# Side-chain swaps in a nanobody against a SnoaL-like protein

The surface this nanobody covers spans a helix, several strands and the neighbouring loops of a SnoaL-like domain-containing protein from Actinomycetota. All structures and binding effects here are computed rather than measured, and they may be mistaken.

Target sequence: MKFDKTDEFAADWKSMPIDHRRIFRSLMPVFNAACAAYISDSGRQWPASLRVKPMINTNGLWEMTWSFSGPDGRATFEFVQIDGETAVRWRRIGRHGIYQNP

Starting nanobody: QVQLVESGGGLVQPGGSLRLSCAASGFPLHLLYYGWFRQDPGKEREFVAALHPGGGNAAYADSVKGRFTISRDNAKNTLYLQMNNPKPEDTAVYYCARISYLSSDGSGVKVDYWGQGTQVTVSS

Predicted starting complex, target first:
Amino acid sequence: MKFDKTDEFAADWKSMPIDHRRIFRSLMPVFNAACAAYISDSGRQWPASLRVKPMINTNGLWEMTWSFSGPDGRATFEFVQIDGETAVRWRRIGRHGIYQNP
Amino acid sequence: QVQLVESGGGLVQPGGSLRLSCAASGFPLHLLYYGWFRQDPGKEREFVAALHPGGGNAAYADSVKGRFTISRDNAKNTLYLQMNNPKPEDTAVYYCARISYLSSDGSGVKVDYWGQGTQVTVSS
Repeated sequence: MKFDKTDEFAADWKSMPIDHRRIFRSLMPVFNAACAAYISDSGRQWPASLRVKPMINTNGLWEMTWSFSGPDGRATFEFVQIDGETAVRWRRIGRHGIYQNP
Repeated sequence: QVQLVESGGGLVQPGGSLRLSCAASGFPLHLLYYGWFRQDPGKEREFVAALHPGGGNAAYADSVKGRFTISRDNAKNTLYLQMNNPKPEDTAVYYCARISYLSSDGSGVKVDYWGQGTQVTVSS
């Protein structure tokens, strides 16, 4: 599945602690598989540990939240078209403050 | 590219029923907000109903609650508006729309893409 990212996400990423970056990367195989399944079949459920849901009062944005043995992390994303295929554009990553400009 | 094509409009008697369809292409309906608006001649377009992405929670304008039902068929990528017990004041051009913003109370709405519309006329 293809993905893209905003400049804000890239900046957010650079400001994150290294252990938060490692945790997010470790989630990507599970997220990518679940996301591809959900795009194809609206009846497929997201893994409960990723807490993926649409965001209310936004321009069709979605959020993912995770909490392992470290601090809570969160990311916002949207569905886009890349080369005629549905893909994910990551918008923000970090802590609760990203919701001010998701 | 996103395209929205409405169909199913026509003449209906008060107390009858009519189902509008919106065939969407370019994007799966369950990933974004989609909804219905309507417009009388010389007036601004009015929100009728919308489906939330994901689980498909619905929002309705007060004027249609209990009478109209919005739904979708994800396999056909088609949005529906079931119009039960229509009244003469429901006469309008009905538009399918991809909504870029919807507030939790439905009072704030912004639209990315409009369909071309389908006429519904409720006879007096």

Numbering is sequential along each chain and follows no antibody scheme. Target residues are always marked as such, and all others are the binder's. Each trial modifies the parent, the best design so far, and is compared with it.

At the start, F27 of CDR1 rests on target F79, V80 and Q81, while H30 and L31 lie against target Y38. CDR2 meets target P54, and CDR3 reaches target N57 and T58.

## Trial 1: Y33N, I99Q, S107R

With Y33N, I99Q and S107R, binding is likely to be better. Y33 only rested on target G60, whereas N33 hydrogen-bonds to that residue's backbone and to target N59. A small amide plausibly suits this polar loop better than a ring does. Q99 grazes target N59, and R107 has no steady contact. The pose also shifts, bringing L31 onto target I39, so no single swap can be credited. This variant becomes the parent.

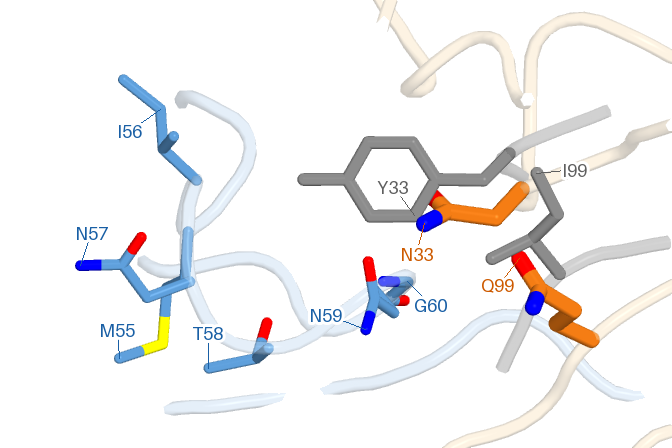
Y33N and I99Q beside target residues M55 to G60, with old side chains gray, new ones orange and the target's residues blue. The close-ups each come from a single predicted structure, whose polar contacts are dashed; the text goes by what most predictions agree on, which may be fewer bonds.

## Trial 2: L32A, N33Y, R107S, G108T

Together, L32A, N33Y, R107S and G108T are a predicted downgrade. The restored tyrosine at 33 only skims target M55 to T58, giving up the hydrogen bonds to target N59 and G60, a plausible cause. The pose also moves, A32 loses leucine's light contacts, and positions 107 and 108 stay clear of the target. The parent is kept.

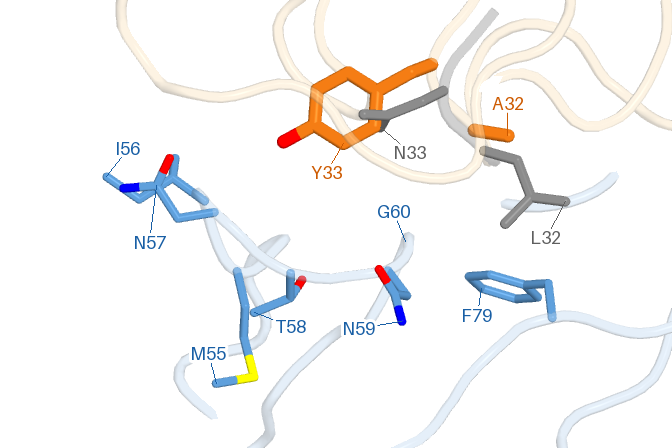
N33Y and L32A with target M55 to G60 and F79.

## Trial 3: F27W

The F27W variant is predicted to bind worse than the parent, which is retained. Tryptophan still lies on target F79, V80 and Q81 but loses phenylalanine's contact with target T86. The larger ring appears to fit this patch less well.

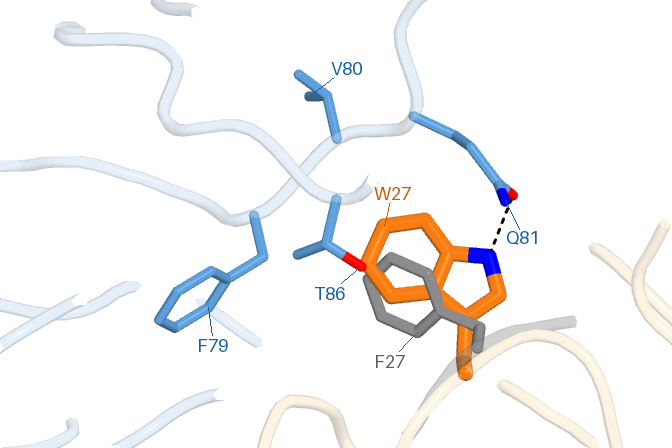
F27W with target F79, V80, Q81 and T86.

## Trial 4: F27V, L31V, P53V

With F27V, L31V and P53V, predicted affinity falls sharply, and the swaps are dropped. No reliable pose emerges. In the parent, F27 and L31 share target F79, L31 also reaches target Y38 and I39, and P53 rests on target G60 and W62. Valine may be too short at 27 and 31, though the three effects cannot be separated.

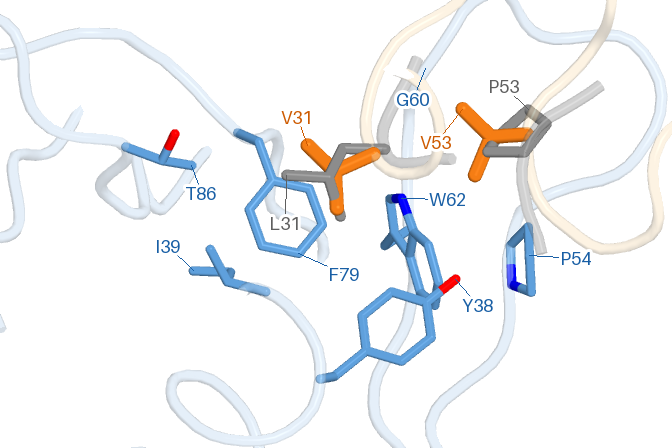
L31V and P53V near target Y38, I39, P54, G60, W62 and F79.

## Trial 5: G26P, F27W, S103R

If G26P, F27W and S103R are made, binding is expected to be poorer. P26 lacks glycine's backbone hydrogen bond to target Q81, W27 again misses target T86, and R103 brings a positive charge close to target R91. Because F27W is unfavorable alone, the cost of the other two is uncertain. The parent stands.

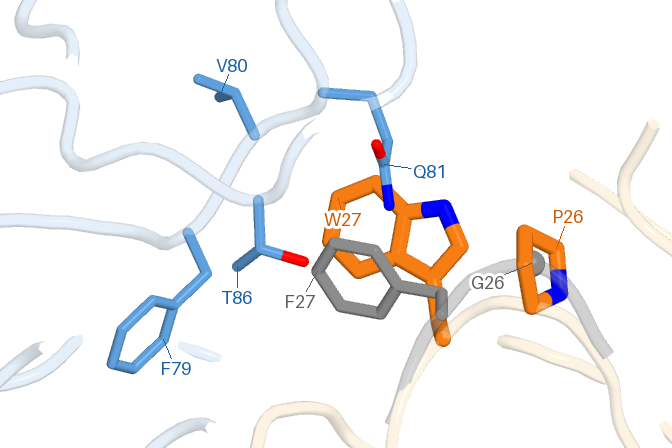
F27W and G26P with target F79, V80, Q81 and T86.

## Trial 6: P28I

P28I amounts to a large downgrade in predicted binding and is not kept. The complex can no longer be modelled with confidence, although P28 only brushes target I39 and T86. Such light contacts do not explain the loss. Proline's rigid backbone may hold CDR1 in shape.

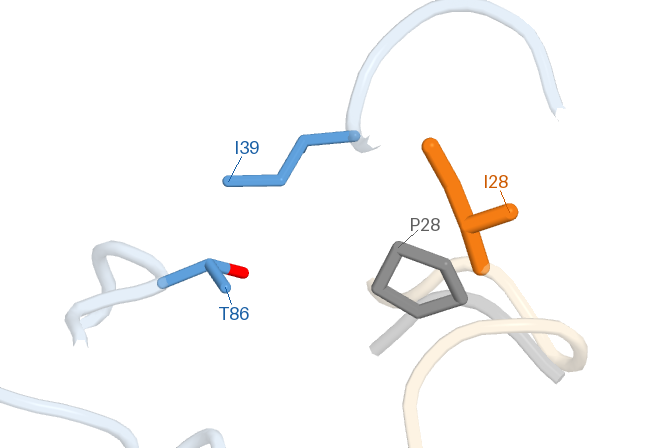
P28I beside target I39 and T86.

## Trial 7: H30L, L31D, Y101L, S103D

Against the parent, the H30L, L31D, Y101L and S103D variant is predicted to bind far worse, and it is set aside. It has no dependable pose. H30 had hydrogen-bonded to the backbone of target Y38, Y101 had rested on target T58, L61 and R91, and S103 had grazed target R91. One likely problem is the charge of D31 where leucine met nonpolar side chains.

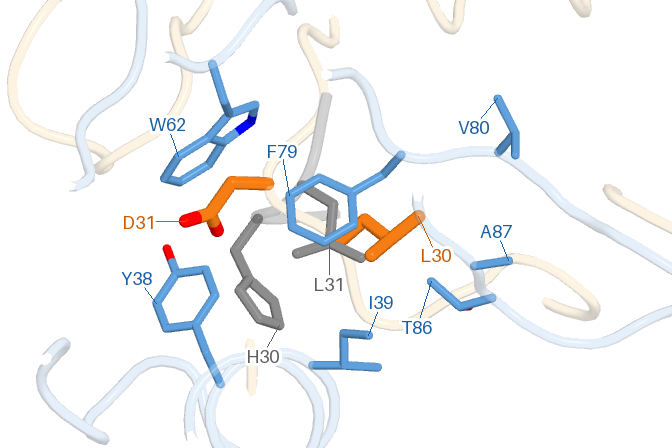
L31D and H30L, with the variant laid onto the parent's pose, near target Y38, I39, W62 and F79.

## Trial 8: L31A, P53R, G54D, V109I

Modelled affinity drops steeply with L31A, P53R, G54D and V109I, so the parent remains. The variant's placement is uncertain. Alanine removes most of the L31 side chain, and CDR2 gains two charges where proline and glycine lay near target W62. V109 had rested on target N59. Any of these swaps could contribute.

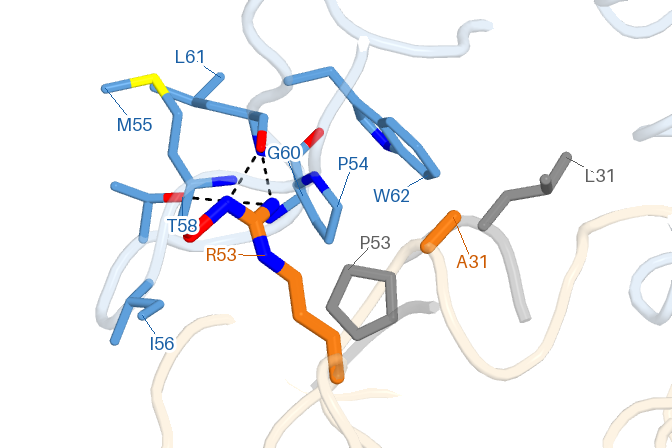
P53R and L31A with target P54, M55, I56, T58, G60, L61 and W62.

## Trial 9: L31M

With L31M alone, binding is likely to be far poorer, and the swap is discarded. Leucine sits against target Y38, I39 and F79 while its backbone hydrogen-bonds to target W62. Methionine is also hydrophobic and similar in size, yet gives no trustworthy pose. The site appears to need leucine's particular branched shape.

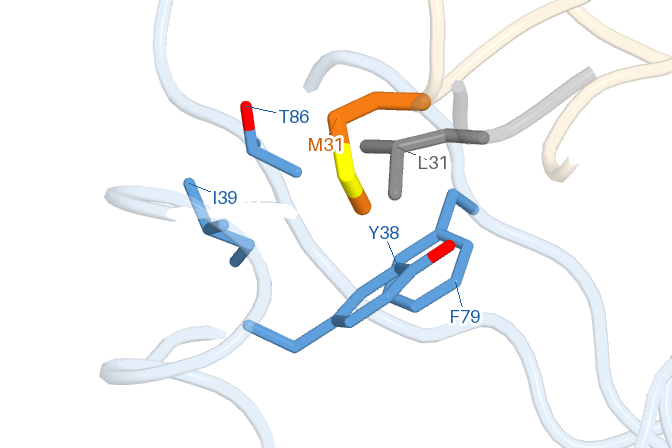
L31M with target Y38, I39, F79 and T86.

## Trial 10: S100R

S100R is a predicted upgrade and joins the parent. Serine only grazed target N59, whereas arginine forms a salt bridge with target E78 and a hydrogen bond to the backbone of target F79. These gains apparently outweigh the nearby positive charge of target R89 and the loss of the N33 hydrogen bond to target G60.

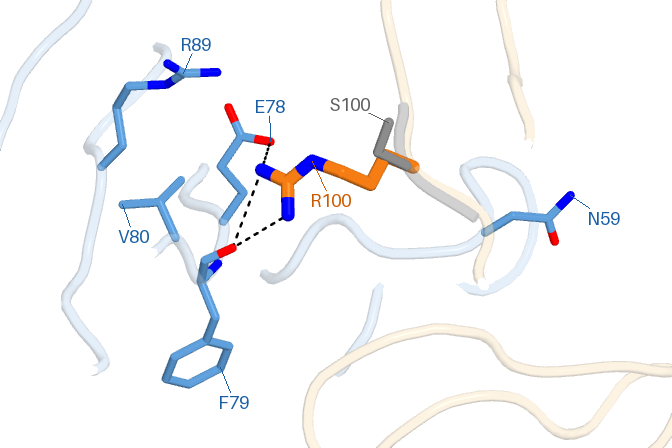
S100R with target N59, E78, F79, V80 and R89.

## Trial 11: L32A, R98D, Y101Q, G108T

The variant with L32A, R98D, Y101Q and G108T is predicted to bind better and becomes the parent. The swapped residues' own contacts do not explain this. A32 retains only a light touch on target G60, Q101 gives up tyrosine's packing, position 98 stays clear, and T108 skims target E78, R89 and R91.

The benefit may be indirect. N33 trades its hydrogen bond to target N59 for bonds to the backbone of target T58 and G60, V2 meets target Q81, and R100 is no longer close to target R89.

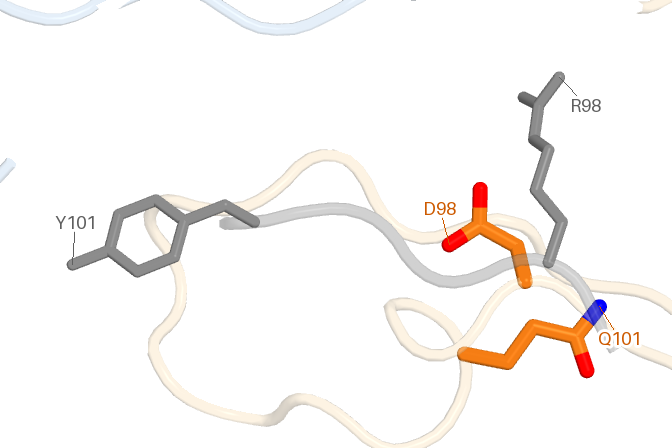
Y101Q and R98D, with the old binder laid onto the new pose and no target residue close enough to draw.

## Trial 12: F27N, N57E, R107V

F27N, N57E and R107V together greatly reduce predicted affinity and are not adopted. N27 hydrogen-bonds to target Q81 and T86 but leaves target F79, and E57 loses a faint contact with target I56. In this parent, R107 hydrogen-bonds to target N101 and the backbone of target P102, and its own backbone bonds to target R89 and R91. V107 keeps none of this. The losses at 27 and 107 are both plausible causes.

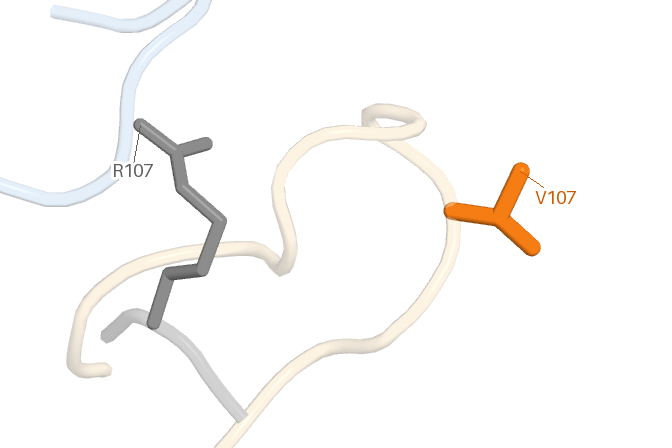
R107V, with the old binder laid onto the new pose and no target residue near enough to show.

## Trial 13: L31Q, N33E, S103G

If L31Q, N33E and S103G are introduced, binding is expected to be much poorer, leaving the parent in place. No credible pose is found. Q31 brings a polar group to a nonpolar site, and E33, unlike asparagine, cannot donate a side-chain hydrogen bond to the target loop's backbone. S103 had only skimmed target N59. The separate effects are unknown.

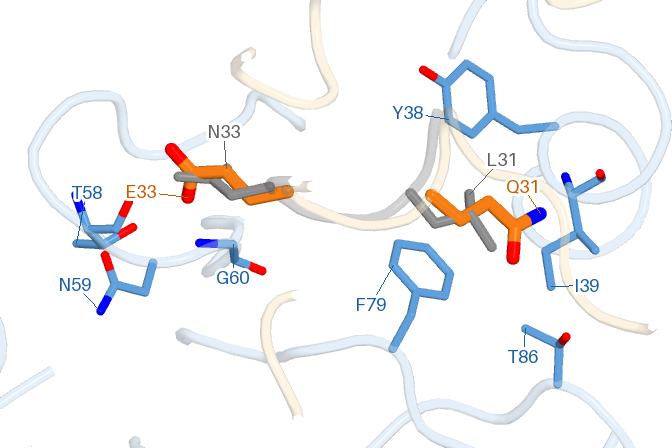
L31Q and N33E, with the variant laid onto the parent's pose, near target Y38, I39, T58 to G60 and F79.

## Trial 14: Q99I, R100T, R107S

The combination of Q99I, R100T and R107S is a major predicted downgrade and is dropped. I99 leaves target N59. T100 makes a backbone hydrogen bond to that residue but loses arginine's links to target E78 and F79, and S107 has no steady contact. The result fits a need for long polar side chains in CDR3, without isolating any one.

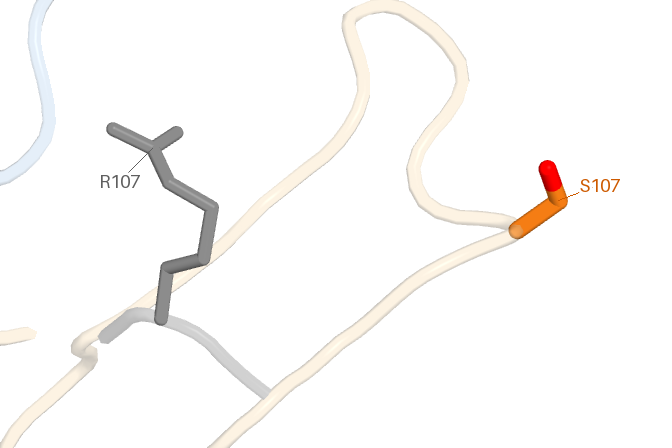
R107S, with the old binder laid onto the new pose and no target residue within drawing range.

## Trial 15: S103N

Compared with the parent, S103N is predicted to bind worse and is not retained. Both side chains merely brush target N59. Further along, however, R107 loses its backbone hydrogen bonds to target R89 and R91, and V109 leaves target V80. Serine may therefore support the shape of CDR3.

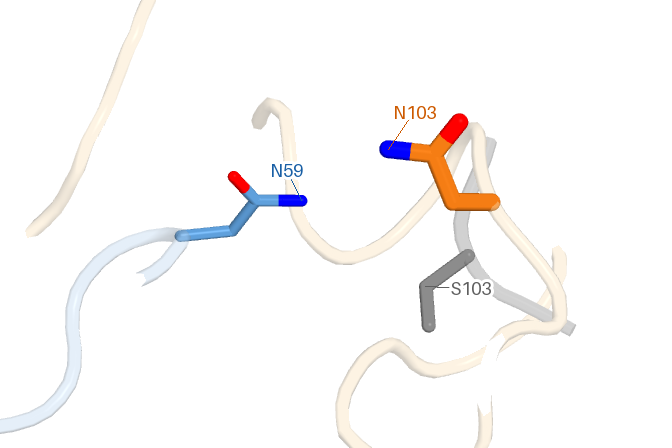
S103N beside target N59.

## Trial 16: H52Y

With H52Y, computed affinity decreases greatly, and the parent is kept. Histidine rests on target I56 and hydrogen-bonds to its backbone. Tyrosine keeps the packing but bonds to target N57 instead, while V2, N33 and R100 lose packing on target Q81, G60 and N59, respectively. The longer side chain may nudge the binder out of position.

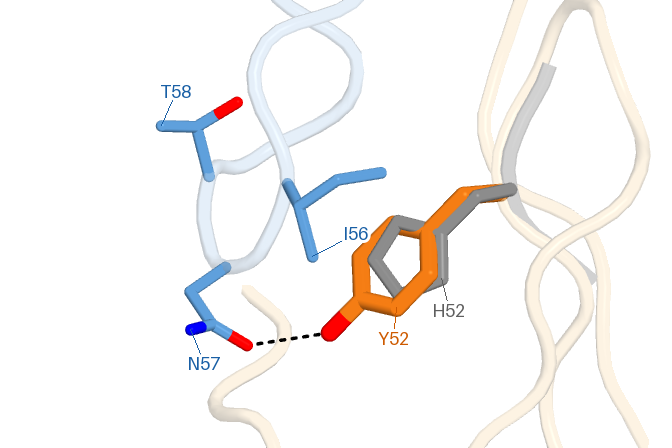
H52Y with target I56, N57 and T58.

## Trial 17: H30A, L31W, P53L, Q99N

With H30A, L31W, P53L and Q99N, binding is likely to be far poorer, and the parent stays. The pose is unresolved. Alanine removes the ring that met target Y38 and S42, and tryptophan may crowd the leucine site. L53 replaces the proline on target P54 and W62, and N99 shortens the reach toward target N59. No one swap can be singled out.

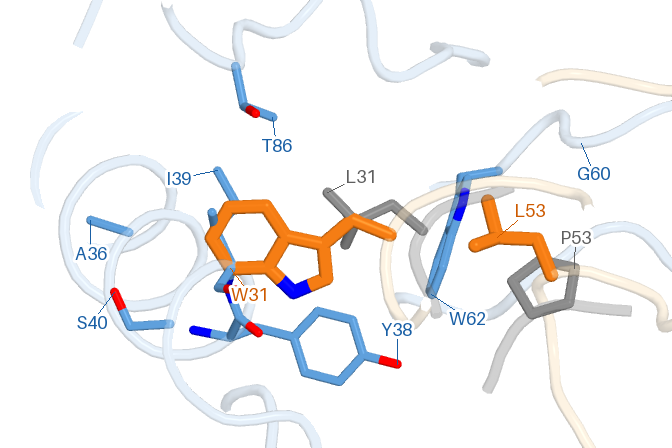
L31W and P53L, with the variant laid onto the parent's pose, near target Y38, I39, G60 and W62.

## The best design

The best design comes from trial 11 and carries L32A, Y33N, R98D, I99Q, S100R, Y101Q, S107R and G108T. It is predicted to bind far better than the starting nanobody, with a confidently modelled interface.

Its sequence: QVQLVESGGGLVQPGGSLRLSCAASGFPLHLANYGWFRQDPGKEREFVAALHPGGGNAAYADSVKGRFTISRDNAKNTLYLQMNNPKPEDTAVYYCADQRQLSSDGRTVKVDYWGQGTQVTVSS

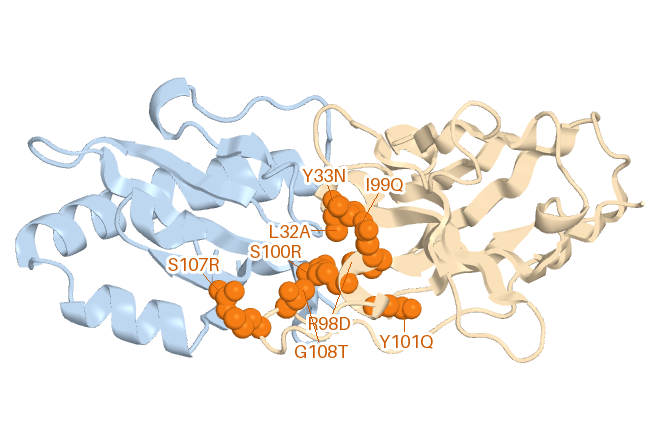
The whole final complex, with the target pale blue, the binder pale orange and side chains that differ from the start as orange spheres.

## What this target wants

The predictions favor a closely fitted hydrophobic CDR1, with phenylalanine at 27 on target F79, Q81 and T86 and leucine at 31 against target Y38, I39 and F79. Every variant that replaces L31 lacks a reliable pose, even with methionine alone. G26 and H30 add hydrogen bonds on either side, and P53 rests on target P54 and W62.

The target loop from I56 to G60 appears to prefer compact hydrogen-bonding partners, histidine at 52 and asparagine at 33, with Q99 alongside. In CDR3, the predictions favor arginine at 100 to pair with target E78. Arginine at 107, reaching the target's C-terminus, also looks useful, though it is never changed alone.

The swaps to avoid, on these predictions, are larger rings at 27 or 52, any of the tested replacements for L31, and changes such as P28I and S103N, where residues that make little contact may hold the binding loops in shape.